Side-chain swaps in a nanobody against a Rubrobacter SCP2 domain-containing protein

The starting design is a nanobody: EVQLVESGGGVVQPGRSLRLSCAASGFTFSSAIMHWVRQAPGKGLEWIGYIFTDGITDYNPSLKSLVTISRDDSTNTLYLQMNSLRAEDTAIYYCAKTTIIEEDGILKPNPPYWGKGTLVTVSS

Its target is an SCP2 domain-containing protein from Rubrobacter: MEYGSAREYFEKMREELDADQIRELKGTYGFDIRDAGKFIVRFNEDGTLEVFDGDAGVEPDCTLMAKEKDWLSIVSGKTKPMSAFMTNKLKVKGSLGKAMKLQKVLDGGSR

All structures and effects here are predicted by a model, and no binding is measured. Numbering is sequential along each chain, with no antibody scheme applied.

CDR3 lies along a target strand and loop, with backbone hydrogen bonds from L107 to target V92 and from G105 to target G94. Binder I100, L107 and P109 gather around F85 on a target helix. In CDR2, F52 rests on target M82 and D58 hydrogen-bonds to target S83. Every swap is in the binder, and each mutant is compared with the reference, the best design so far.

The first mutant carries F52P and D104G. F52 covers target M82, while D104 grazes target K93. What the pair does to predicted binding is weaken it greatly. The model cannot place the binder reliably. Proline removes an aromatic surface and constrains the backbone, a plausible cause, though D104G may contribute.

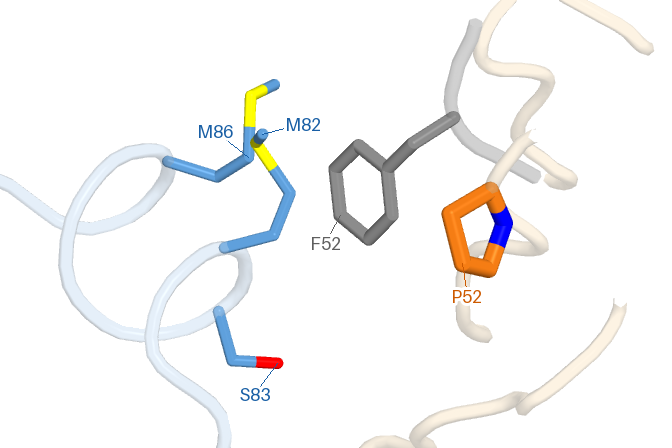
F52P, with the old side chain gray, the new one orange, and target M82, S83 and M86 blue. These views use one predicted model apiece and draw its polar contacts as dashes; the discussion ignores those that don't recur across predictions.

Next come I33V and F52M. I33, in CDR1, brushes target M82 and M86, beside the F52 contact on M82. Think of these swaps as a downgrade to modelled binding. The pose is uncertain. Both new residues are hydrophobic, so shape and size may matter here as well as greasiness.

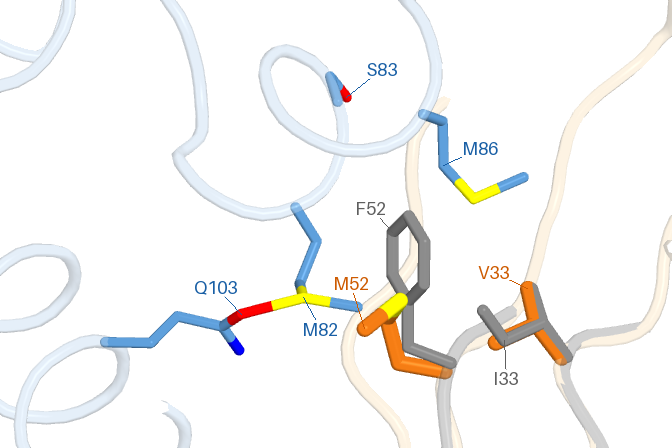
F52M and I33V laid onto the earlier pose, with target M82, S83, M86 and Q103.

D54Y and I56N replace residues that lightly touch target K104 and D107, respectively. The binder is altered, and its predicted grip stays about as it was. Y54 leans on target K104 and N56 hydrogen-bonds to target D107, but the new contacts bring no clear gain, and the reference stands.

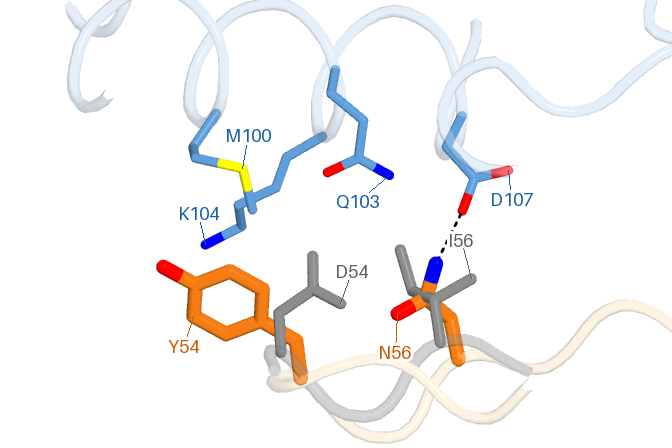
D54Y and I56N with target M100, Q103, K104 and D107.

I56N now comes with I106E. I56 skims target D107, and I106 lies against target K93. What this pair does to computed binding is strengthen it, and both swaps enter the reference. N56 hydrogen-bonds to target K80 and D107, while E106 meets target K91 and K93. An acid beside lysines is a likely source of the gain, although I106E is not tested alone.

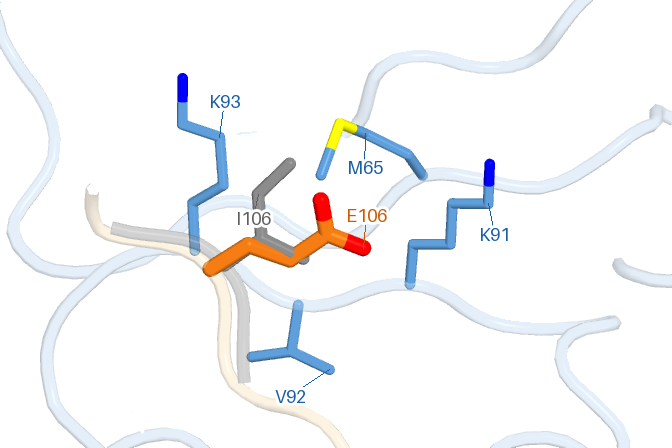
I106E with target M65, K91, V92 and K93.

H35E, T57D and D58E follow. H35 grazes target M86, the T57 backbone hydrogen-bonds to target K80, and D58 sits against target K80 and S83, hydrogen-bonding to the serine. Think of the trio as a predicted downgrade. E35 still grazes M86, D57 loses steady contact, and E58 approaches target D107. Lost hydrogen bonds and repulsion between acids may both count.

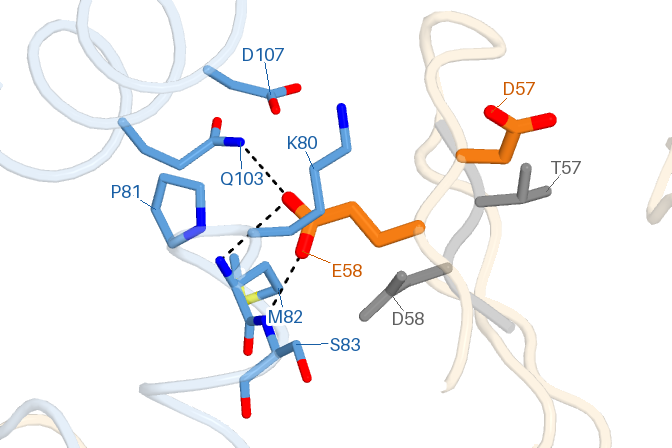
D58E and T57D with target K80, M82, S83 and D107.

G55D and P112I change two residues with no lasting target contact. The modelled grip is thereby loosened. Neither new residue engages the target, so contacts do not explain the result. Replacing glycine or proline could change the shapes a loop prefers.

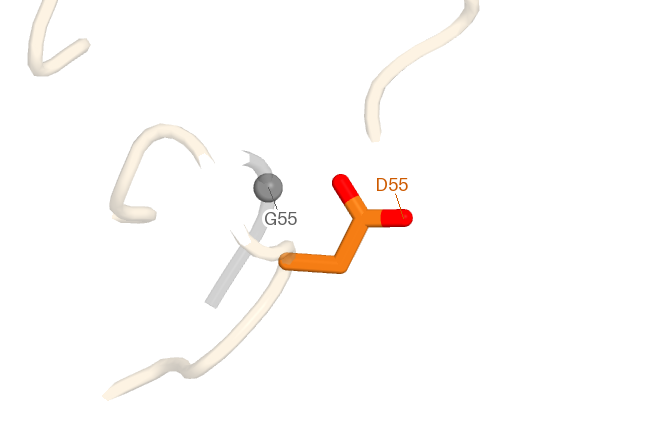
G55D, with no target residue close enough to draw.

F52G is paired with K108T. F52 rests on target M82, and K108 just reaches target F85. What the swaps do to expected binding is weaken it sharply. No dependable pose emerges. Proline, methionine and glycine at binder position 52 have all accompanied losses, which suggests that the ring matters.

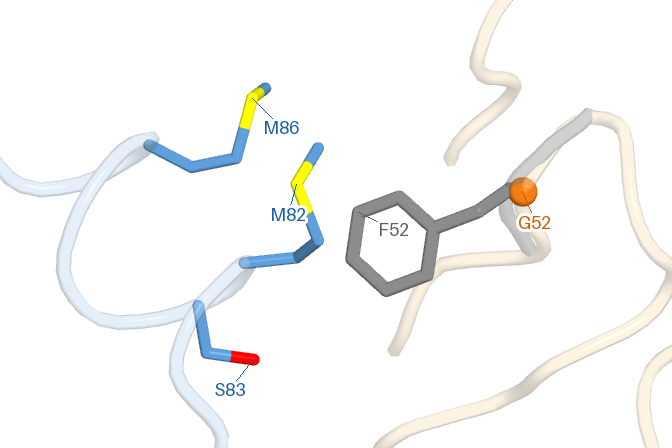
F52G laid onto the earlier pose, with target M82, S83 and M86.

The next mutant combines Y50I, G105L and L107M. Y50 lies on target M86, and G105 pairs with the backbone of target G94. L107 nestles among target F85, V92 and L96 while bonding to the V92 backbone. Think of this set as a large downgrade to predicted binding. The model finds no convincing placement. Disturbed backbone pairing is one possibility, but the three effects cannot be separated.

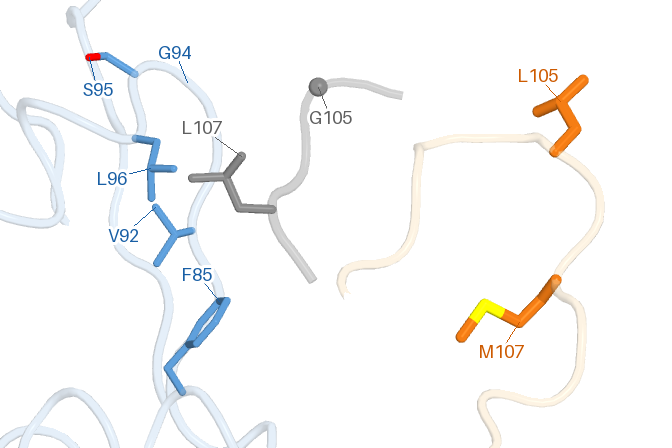
L107M and G105L laid onto the earlier pose, with target F85, V92, G94 and L96.

G55D, T57I and N110D come together. Of the old residues, only T57 has a steady contact, its backbone bond to target K80. The binder's computed grip is tightened, and all three swaps carry forward. D55 and I57 brush target K80, D55 also skims target D107, and D110 has no steady partner. Binder I33 and Y50 settle onto target M82, and F52 reaches target M100, while N56 loses its bond to target D107 and T98 eases off target M86. Better hydrophobic packing may outweigh those losses.

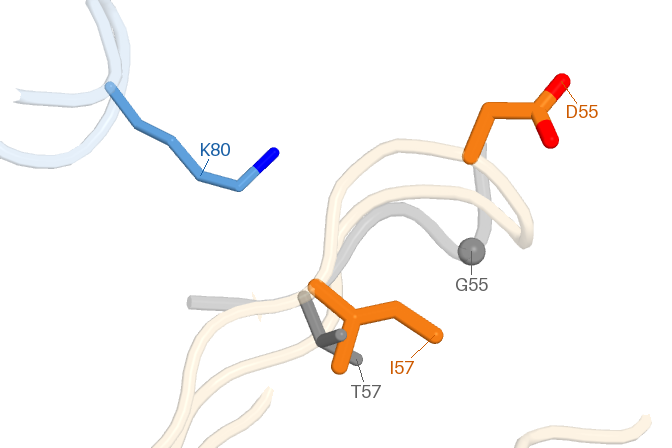
T57I and G55D with target K80.

I57T reverts a residue that brushes target K80, and P112L replaces one with no steady contact. What they do to modelled binding is weaken it. The bonds from T57 to target K80 and N56 to target D107 return, as does T98's contact with target M86. Restoring hydrogen bonds is apparently not enough, though the cost could lie in losing P112, whose earlier replacement also accompanies a decline.

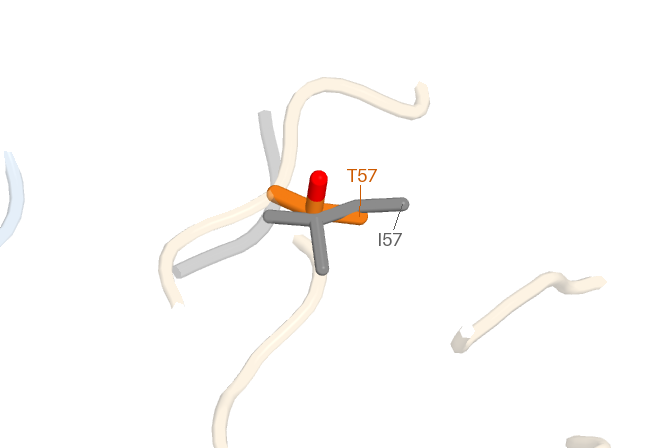
I57T, with no target residue near enough to show.

Y50H, N56D and D58E are next. Y50 covers target M82 and M86, N56 lightly meets target K80, M82, Q103 and D107, and D58 leans on target K80. Think of the combination as a downgrade to expected binding. H50 and E58 hydrogen-bond to target S83, and D56 to target Q103 and the M82 backbone. However, D56 also sits near target D107. That repulsion, or the smaller ring at binder position 50, may outweigh the new bonds.

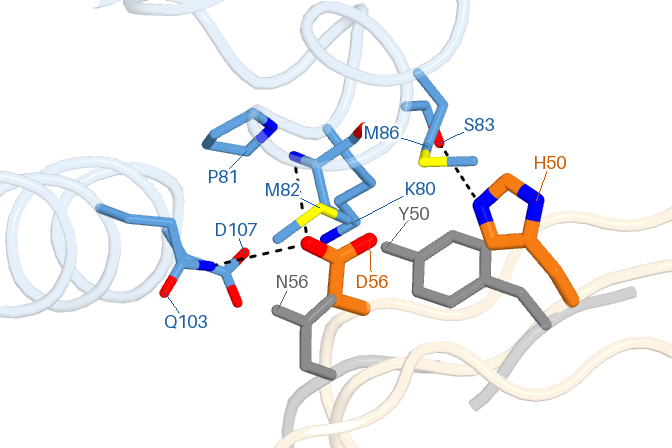
N56D and Y50H with target M82, S83, M86, Q103 and D107.

N56A trims the same loosely engaged asparagine, and T98N changes a residue that grazes target M86. The predicted grip is thereby tightened, and this mutant becomes the reference. A56 fits against target M82 as I33 eases off it, and N98 still only grazes target M86. Y50 gains hydrogen bonds to target S83, and the D55 backbone bonds to target Q103. A small residue at 56 may let CDR2 seat better, although T98N could share the credit.

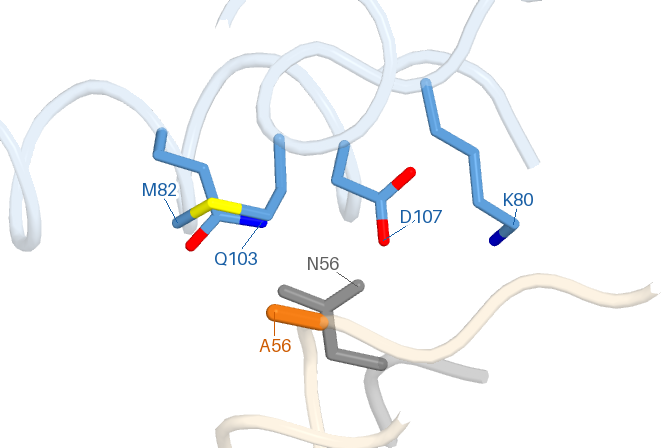
N56A with target K80, M82, Q103 and D107.

N98V comes with E106L. N98 skims target M86, and E106 lies against target K91 and K93. What the pair does to computed binding is weaken it. V98 has no steady contact, L106 only brushes the lysines and their neighbors, and A56 slips off target M82. The loss fits a preference for an acid at binder position 106, a polar residue at 98, or both.

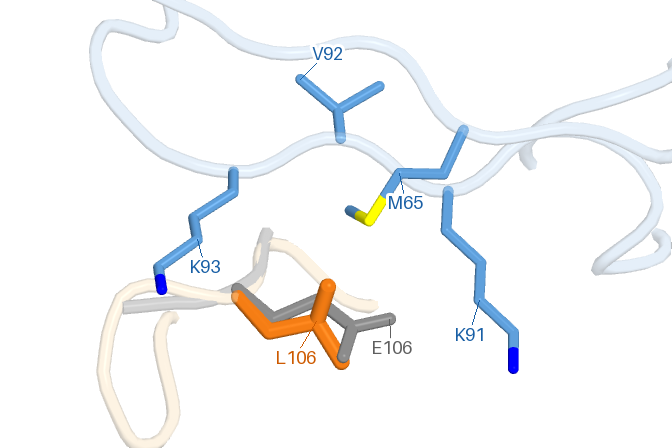
E106L with target M65, K91, V92 and K93.

S31D, A56N and D110V follow. A56 rests on target M82, while S31 and D110 have no regular partners. Think of these as a major downgrade to modelled binding. The pose shifts, N56 merely grazes target Q103, I33 loses its packing against target M86, and Y50 loses its bonds to target S83. The larger residue at 56 may unseat CDR2, but indirect effects of the other swaps remain possible.

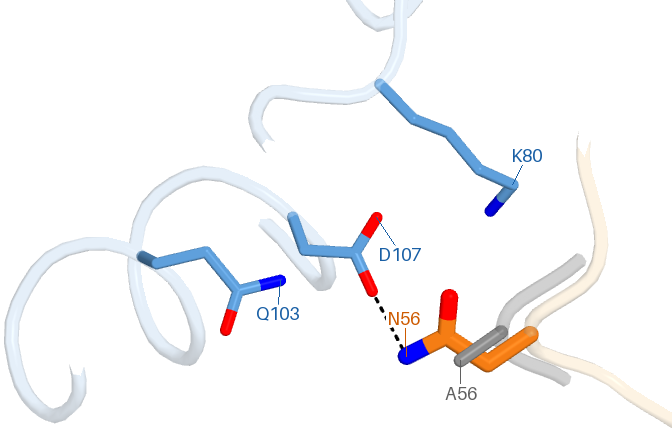
A56N with target K80, Q103 and D107, the old binder laid onto the new pose.

T53S and N98I alter residues in light contact with target M100 and M86, respectively. The expected grip is thereby loosened. S53 loses its contact, I98 still only skims M86, and I33 replaces A56 against target M82. Both valine and isoleucine at 98 accompany loss of that A56 contact, hinting that branched hydrophobic residues there disturb the seating.

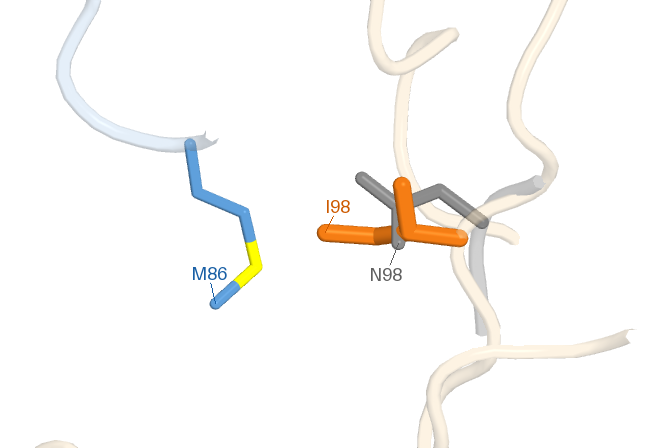
N98I with target M86.

I100L, G105D and E106T all fall in CDR3. I100 sits on target F85 and L96, G105 bonds to target G94, and E106 meets target K91 and K93. What they do to predicted binding is weaken it severely. No trustworthy pose remains. Both mutants that replace G105 fare badly, so its flexibility may matter, though this one also reshapes a hydrophobic contact and removes the acid at 106.

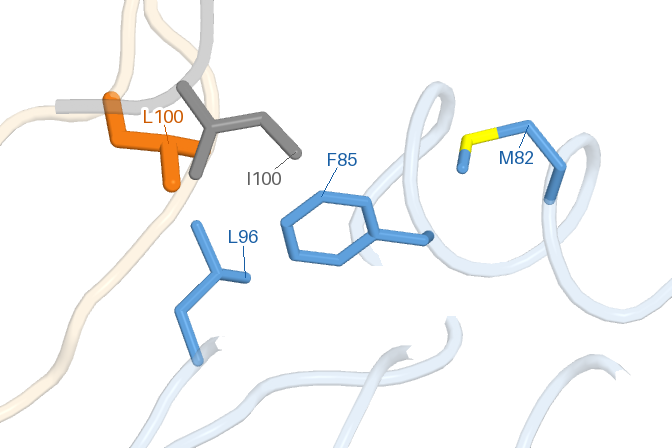
I100L with target M82, F85 and L96.

A56Y is combined with L107F. A56 touches target M82, and L107 fits among target F85, V92 and L96. Think of the pair as a steep downgrade to computed binding. The binder's placement becomes uncertain. Either aromatic ring could be too bulky for its site.

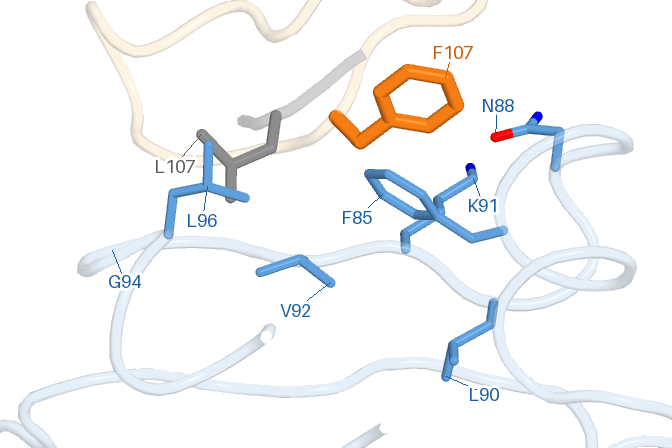
L107F with target F85, V92, G94 and L96.

I33K and F52G alter the residues that rest on target M86 and on target M82 and M100, respectively. The modelled grip is thereby greatly loosened, with no reliable pose. Putting a charge beside methionines while removing the ring that covers them probably leaves this hydrophobic patch poorly matched.

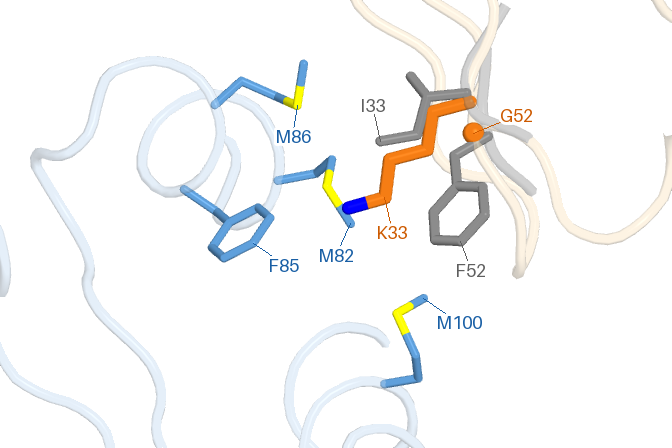
F52G and I33K laid onto the earlier pose, with target M82, F85, M86 and M100.

The best design overall is the reference established by N56A and T98N. Relative to the start it carries G55D, I56A, T57I, T98N, I106E and N110D, and it is predicted to bind far better, with a confidently modelled interface.

Its sequence is: EVQLVESGGGVVQPGRSLRLSCAASGFTFSSAIMHWVRQAPGKGLEWIGYIFTDDAIDYNPSLKSLVTISRDDSTNTLYLQMNSLRAEDTAIYYCAKNTIIEEDGELKPDPPYWGKGTLVTVSS

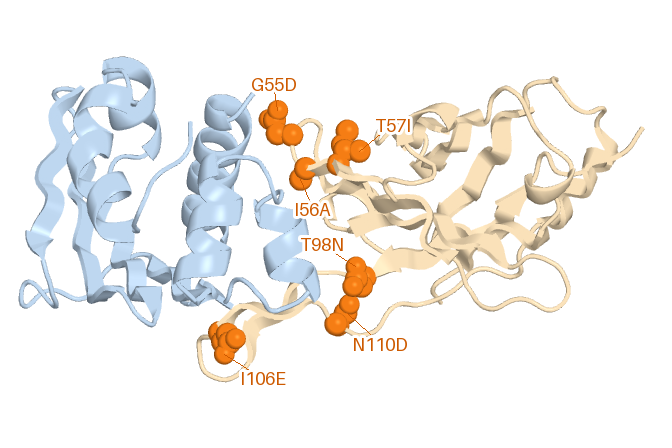
The final complex, with the target pale blue, the binder pale orange, and side chains that differ from the start as orange spheres.

The predictions favor a binder that covers the target's hydrophobic helical surface and pairs with the neighboring backbone. Around target M82, M86 and M100, they favor aromatic Y50 and F52, hydrophobic I33 and a small A56. Around target F85 and L96, they favor aliphatic I100 and L107, with P109 spanning target F85 and M86. Binder G105 and L107 supply the backbone pairing to target G94 and V92.

At the polar rim, the favored design sets acids against lysines: E106 by target K91 and K93, D58 by target K80, and D55 by target K104. Y50 and D58 also hydrogen-bond to target S83. Binder I57, N98, D110 and P112 belong to the favored design despite little direct contact.

The predictions argue against removing the F52 ring, replacing G105 or L107, enlarging A56, putting branched hydrophobic residues at 98, or pointing an acid from 56 or 58 toward target D107. Because every mutant combines swaps, these preferences for single positions remain inferences.